How does a small protein get a grip on a row of exposed β-strands and the loops beside them? At this site, aromatic and aliphatic side chains lay interspersed with acids, amides and histidines, so a partner had to cover greasy patches without stranding polar groups away from water. Our target was a zinc finger protein from Micromonosporaceae, or possibly one domain of it.

Here is its sequence: MTNGANTPAGDRPYRQDPVLGWGDDVASWPWEPWLEHEVQLGWRKAGNCPYCEHPMTVHQTRQRYTSSVEWKHAQCNCGYPHEGRPTDEPVKGCGQQADIRAAAS

And here is the starting design, an 87-residue minibinder: GSYDLNIVITEVDNIVVIEIDTKDGDRYMMIFDKDKGLIVYSYKGNKKIMKELIKNVKDLVKKMKGKKVDEKKIKKKIRKVFKELNQ

The two are predicted to dock like this:
Amino acid sequence: MTNGANTPAGDRPYRQDPVLGWGDDVASWPWEPWLEHEVQLGWRKAGNCPYCEHPMTVHQTRQRYTSSVEWKHAQCNCGYPHEGRPTDEPVKGCGQQADIRAAAS
Amino acid sequence: GSYDLNIVITEVDNIVVIEIDTKDGDRYMMIFDKDKGLIVYSYKGNKKIMKELIKNVKDLVKKMKGKKVDEKKIKKKIRKVFKELNQ
């Protein structure tokens, strides 16, 4: 196949304008215990970014998200190159971001 | 003013979690492993501030390897970053 099927997943350009449904998709991923060295620091979710399809994560600490109505800012942190991403952008992702429902306590 | 920051620092073993909220609704988050360095960061706010936070706080946490972090020193550095970049 010499068409688009040979293009690596996630060749989509850096894009900050929200794609429809991005936040809802990320919000649908389950929150799981986030463990480092067997200590739970909070909650973590992971999945493939709904825009670039690369693996990404969202982390939440227990201290900041004990409120049932608090929202958590999520952004793609896939680490892959995306054309047009500013070289000084601290979060290396595709540019997609949204506020999502925080982990329930 | 420029120092209306809510800074929460959590240290568990080698892991240092730093969350910063401003009254304007901006948010900055960094997670360090004292041995590995910065693990995760994210922000909703000023890109230049995020860069300076990572740069300045990473150096401090690395110097505190093998001992309990000095939260006051970290918070002081964070407030200085905001002061210098909001002028």
């Amino acid at each position: 196949m010499t068409n688009g099927a040979n293009t690596p997943a996630g060749d989509r350009p850096y894009r900050q304008d929200p794609v429809l449904g991005w936040g809802d998709d990320v919000a649908s991923w389950p929150w799981e215990p986030w463990l480092e060295h067997e200590v739970q620091l909070g909650w973590r979710k992971a999945g493939n970014c709904p825009y670039c399809e690369h693996p990404m994560t969202v982390h939440q600490t227990r201290q900041r998200y004990t409120s049932s109505v608090e929202w958590k800012h999520a952004q793609c942190n896939c680490g892959y190159p995306h054309e047009g991403r500013p070289t000084d952008e601290p979060v290396k992702g595709c540019g997609q971001q949204a506020d999502i429902r925080a982990a329930a306590s | 003013g420029s120092y209306d920051l809510n800074i929460v620092i959590t240290e568990v073993d080698n892991i240092v979690v730093i969350e910063i909220d401003t009254k304007d609704g901006d948010r900055y988050m960094m997670i360090f492993d004292k041995d590995k360095g910065l693990i995760v960061y994210s922000y909703k706010g000023n890109k230049k501030i995020m860069k300076e936070l990572i740069k300045n706080v990473k150096d401090l946490v690395k110097k505190m390897k093998g001992k309990k972090v000095d939260e006051k020193k970290i918070k002081k550095k964070i407030r200085k970053v905001f002061k210098e970049l909001n002028q």

Every structure and outcome I will describe was predicted by computation, and none was measured. In each round, a script made one substitution in the best design so far, which I will call the incumbent.

We began with Y43->V, on the binder's fourth strand. The starting design could not be placed reliably on the target, so the tyrosine had no assignable partners. The variant was predicted to bind about as well, and the starting design stayed. Placement was just as uncertain with valine, leaving no contacts to interpret.

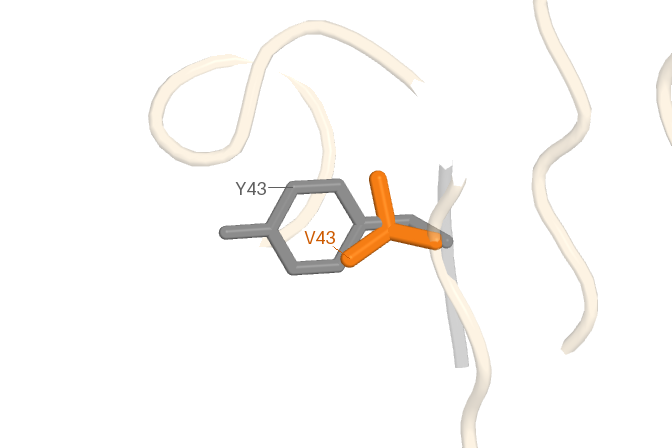
The Y43->V substitution, with the old side chain gray and the new one orange; target residues, blue in these close-ups, were too distant to draw here. Only one of the repeated predictions is pictured each time, with dashes for its possible hydrogen bonds; the text counts only contacts that most of the models share.

Round two moved next door with S42->M, replacing a serine whose partners were likewise unknown. The substitution was computed to be unfavorable for binding and was dropped. No dependable arrangement emerged, so I cannot offer a structural reason.

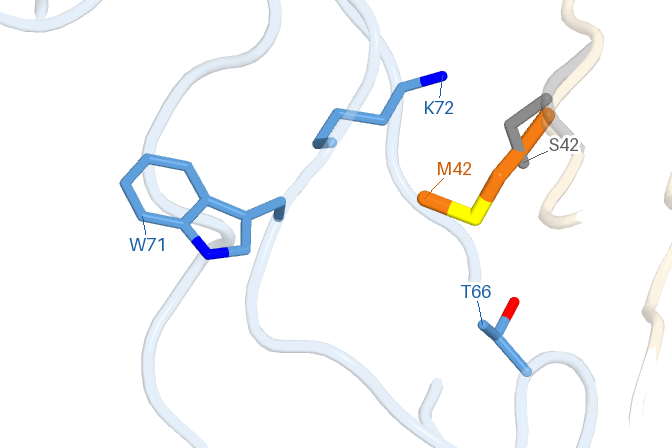
Binder S42->M with target T66, W71 and K72.

Round three tried V17->Q on the second strand, again with no contacts assignable to the old residue. The glutamine version was a weaker predicted hit than the incumbent, and it too lacked a settled position. Valine generally suits a strand better than glutamine does, which may have mattered.

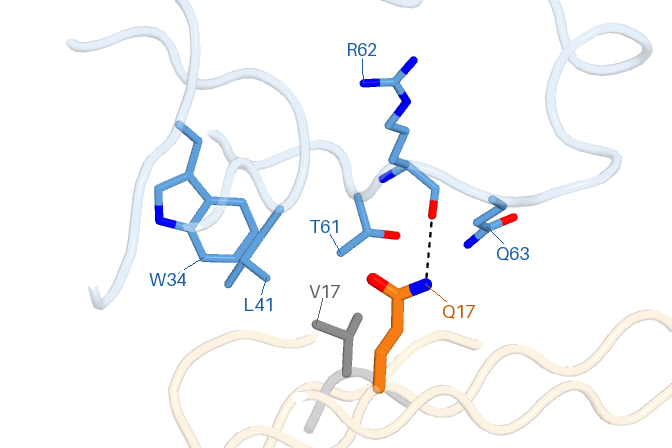
Binder V17->Q with target W34, L41, T61, R62 and Q63.

In round four, E19->D shortened an acid on that same strand, its partners also undefined. Predicted affinity rose above the incumbent's, and the substitution was carried forward. The binder now had a credible position on the target, with its D19 hydrogen-bonded to target T61. Since the charge was unchanged, the likely difference was reach: one methylene fewer may have put the carboxylate where the threonine could meet it.

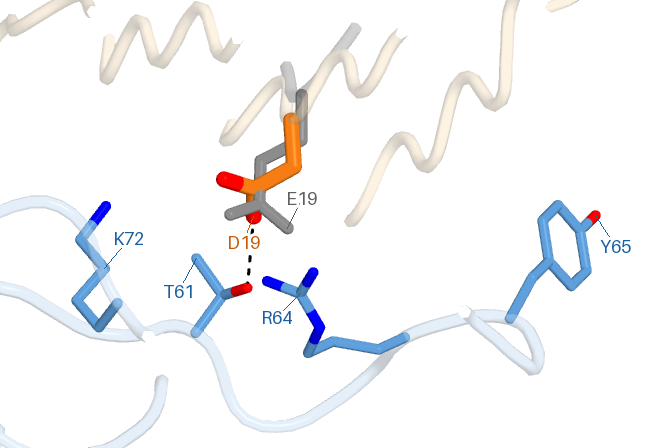
Binder E19->D with target T61, R64, Y65 and K72.

Round five took us to the first strand and V8->E, where the valine had rested against target Q63. What this produced in the model was weaker binding. The glutamate only grazed target R64 and Y65, so a compact nonpolar contact had apparently been traded for a charge with no firm partner.

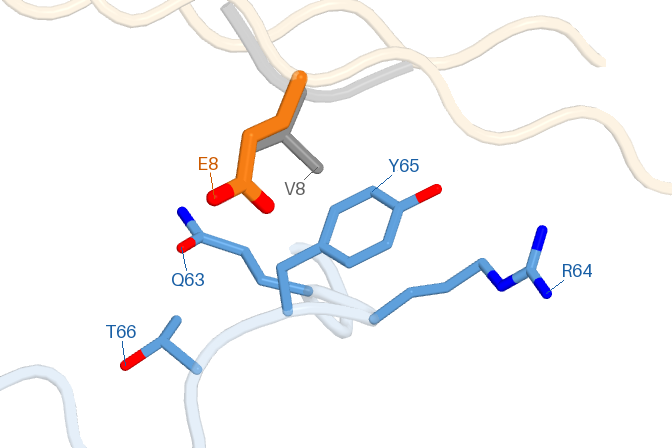
Binder V8->E with target Q63, R64, Y65 and T66.

Round six was K44->F. This fourth-strand lysine had lain against target H73 and formed a salt bridge with target D99. Set against the incumbent, the variant's computed affinity came out far behind, and the binder could no longer be placed with confidence. A phenyl ring cannot pair with an aspartate, and losing that pairing probably contributed.

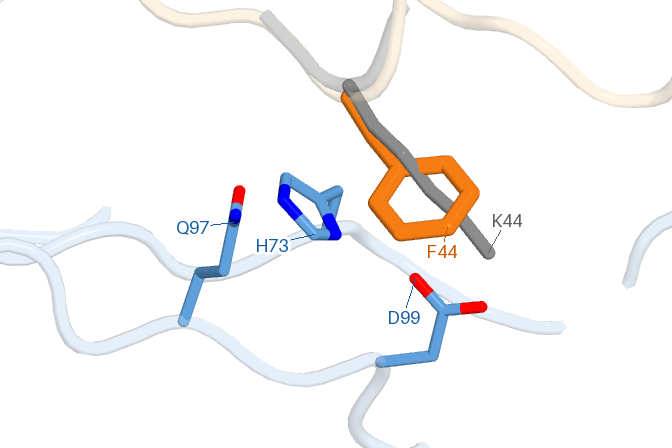
Binder K44->F with target H73, Q97 and D99.

In round seven, N6->T replaced a first-strand asparagine that had made no persistent contact with the target. The variant was predicted to bind worse. Threonine found no lasting partner either, and binder V8 lost its contact with target Q63, which suggested an indirect effect on how the strand sat.

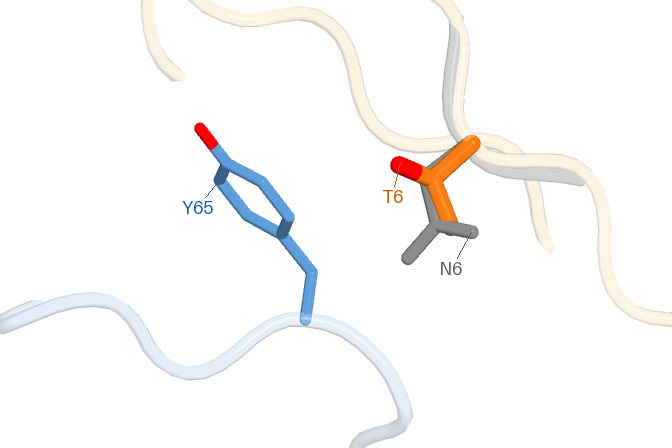
Binder N6->T with target Y65.

Round eight tested Y43->I. In the incumbent, this tyrosine made a backbone hydrogen bond to target Q75, hydrogen-bonded to target E89, and nestled against the target's loop at E89, P90 and V91. The substitution was strongly unfavorable for predicted binding, and no reliable placement remained. Isoleucine is hydrophobic and comfortable in a strand, but it lacks the broad ring and hydroxyl that presumably suited this loop. Valine may have seemed harmless in round one only because there had been no settled interface to lose.

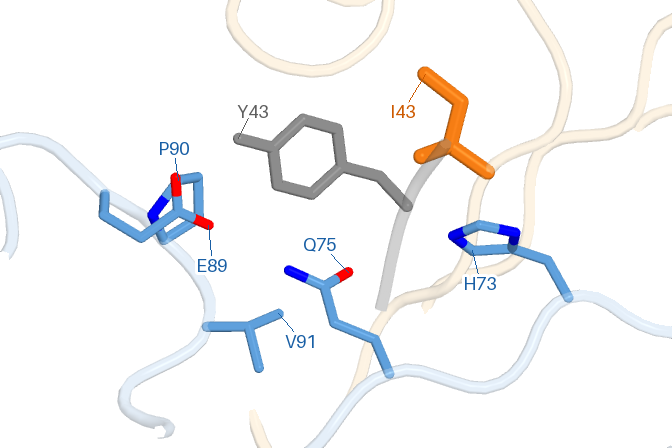
Binder Y43->I with target H73, Q75, E89, P90 and V91.

Round nine, V8->K, put a positive charge where valine had touched target Q63. This binder was a far weaker predicted hit than the incumbent, and its position on the target became uncertain. With both charges now disfavored here, I would infer that valine's compact, strand-friendly shape mattered more than any opportunity for charge pairing.

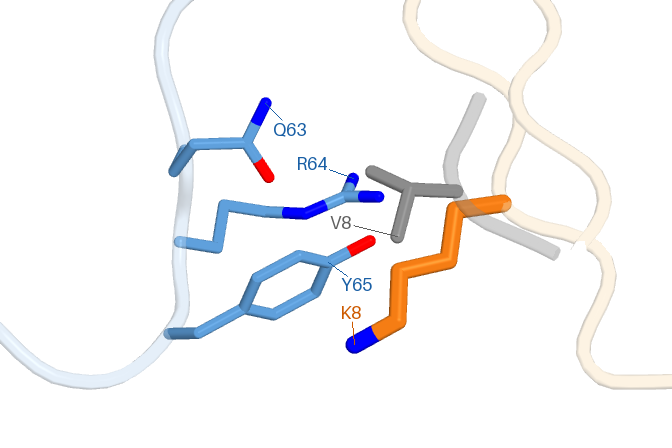
Binder V8->K with target Q63, R64 and Y65.

Round ten brought N6->H, again replacing the asparagine that had no steady partner. Modelled affinity climbed above the incumbent's, so H6 joined D19 in the design. The histidine hydrogen-bonded to target Y65 and leaned against it, although binder V8 lost its contact with target Q63. An imidazole offers both a flat face and polar nitrogens, and this probably repaid a loss that threonine had incurred with nothing in return.

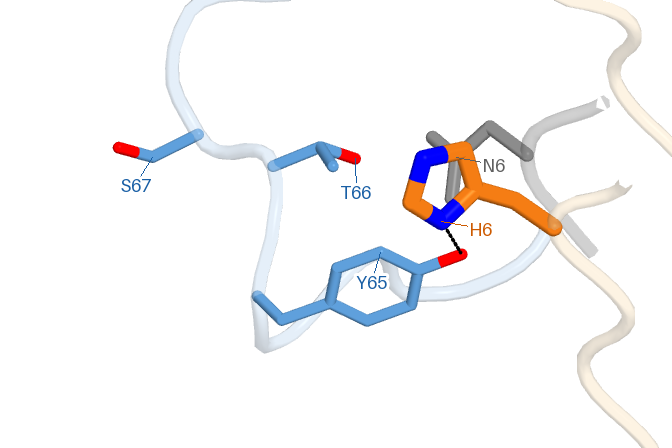
Binder N6->H with target Y65, T66 and S67.

Round eleven was Y41->A, on the fourth strand. This tyrosine had hydrogen-bonded to the backbone of target P90 and pressed against both P90 and V91. What the substitution produced was much tighter predicted binding, and the variant became the incumbent. Yet alanine merely brushed target V91, so its contacts did not explain the gain. Perhaps the bulky ring had kept the rest of the binder from seating well.

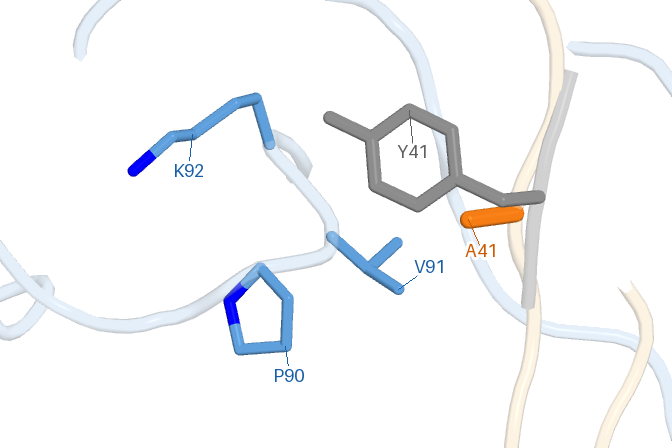
Binder Y41->A with target P90, V91 and K92.

In round twelve, M29->E changed a third-strand methionine that had lain against target W34 and H59. Compared with the incumbent, its expected affinity came out behind. The glutamate formed a salt bridge with target K72, but the methionine's contacts were gone, as was the one between binder V40 and target H59. One ion pair apparently could not make up for uncovering those rings.

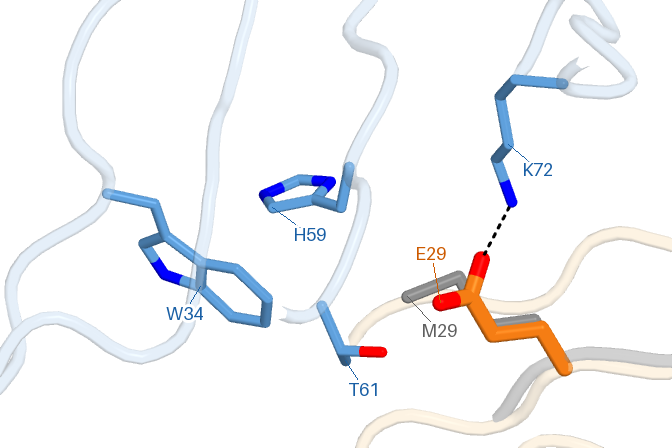
Binder M29->E with target W34, H59, T61 and K72.

Round thirteen tried I15->H on the second strand, where isoleucine had sat against target E36. The variant was predicted to bind far worse. Histidine still touched E36, so the contacts left the drop unexplained. The loss of a branched, hydrophobic side chain that supported the strand is one possibility.

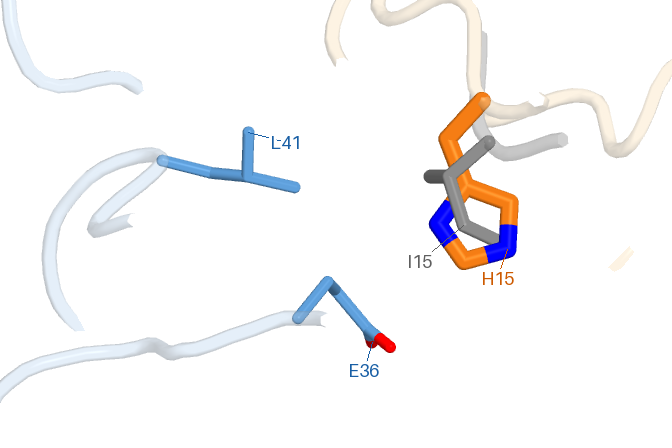
Binder I15->H with target E36 and L41.

Round fourteen, T10->Q, lengthened a first-strand residue that had scarcely reached target L41. The substitution was roughly neutral for predicted binding and was not kept. Glutamine packed against L41 and hydrogen-bonded to its backbone. Meanwhile binder V12 gained a contact with target H37, and binder V17 lost one with target T61, so gains and losses may have cancelled.

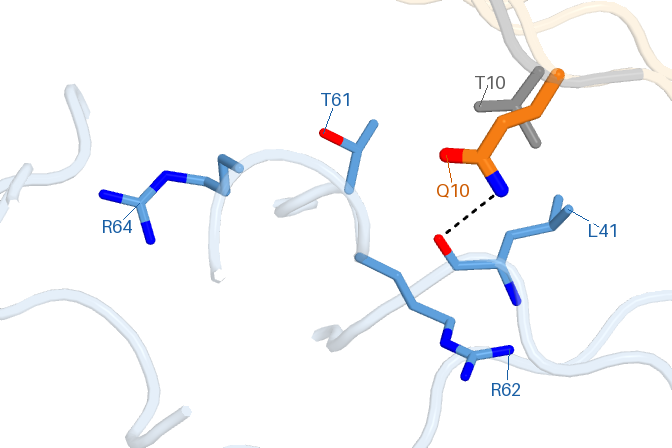
Binder T10->Q with target L41, T61, R62 and R64.

Round fifteen was Y43->S. By now the tyrosine had backbone hydrogen bonds to target H73 and Q75, along with its hydrogen bond to E89 and its contacts along that target loop. The serine version was a far weaker predicted hit than the incumbent. Serine only skimmed target H73, and the binder shifted. New contacts appeared, including binder L38 against target P90 and a hydrogen bond from binder S42 to the target's H73 backbone. But binder K44 came away from H73, and binder K47 from target D88 and P90. The ring had probably helped hold the two proteins in register.

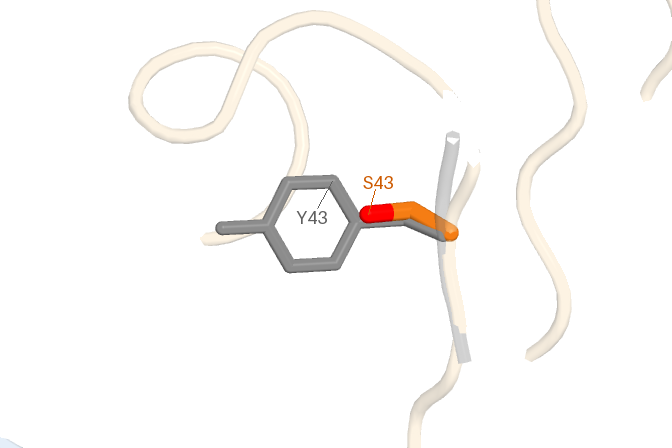
Binder Y43->S, with no target residue near enough to draw.

Round sixteen, Y43->K, put a long, charged side chain in place of that same tyrosine, with its strand and loop contacts. Computed affinity sank far below the incumbent's. Lysine hardly met target H73, and the binder shifted again. Binder M29 gained contacts with target T61 and K72, and binder L38 with target P90, but the salt bridges from binder K44 and K47 to target D99 and D88 both broke. Length, it seemed, could not stand in for the ring and its hydroxyl.

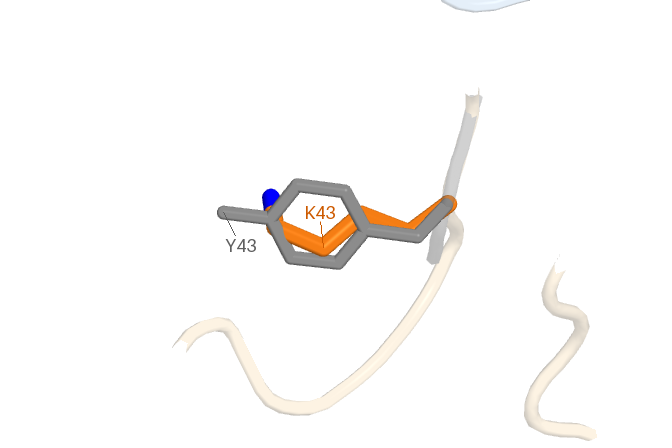
Binder Y43->K, with no target residue within drawing distance.

The best design overall was therefore the one from round eleven, carrying N6->H, E19->D and Y41->A. It was predicted to bind far better than the start, with a confidently modelled interface.

Here is its sequence: GSYDLHIVITEVDNIVVIDIDTKDGDRYMMIFDKDKGLIVASYKGNKKIMKELIKNVKDLVKKMKGKKVDEKKIKKKIRKVFKELNQ

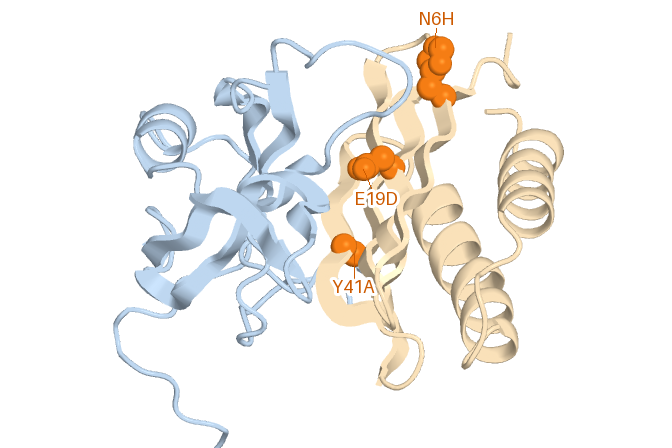
The whole final complex, with the target pale blue, the binder pale orange, and the side chains that differ from the start as orange spheres.

So what did this target want? The predictions favored a tyrosine at binder position 43, bonded through the backbone to target H73 and Q75 and lying against the E89 to V91 loop. They favored lysine at binder position 44, paired with target D99. On the binder's helix, K47 and K51 paired with target D88 and M50 met target P90, though those positions were never varied.

Across the target's strands, the predictions favored mostly nonpolar side chains: binder M29 on target W34 and H59, and binder I15 by target E36, with binder V12, V17, I31 and V40 completing the cover. They also preferred a short acid at binder position 19 for target T61, a small residue at 41, and histidine at 6, although its contact with target Y65 was not among those of the final interface.

What they disfavored was charge at binder positions 8 and 29, the polar replacements tried at 15 and 17, methionine at 42, a bulky ring at 41 or 44, and, once the binder was seated, every replacement tried for its Y43.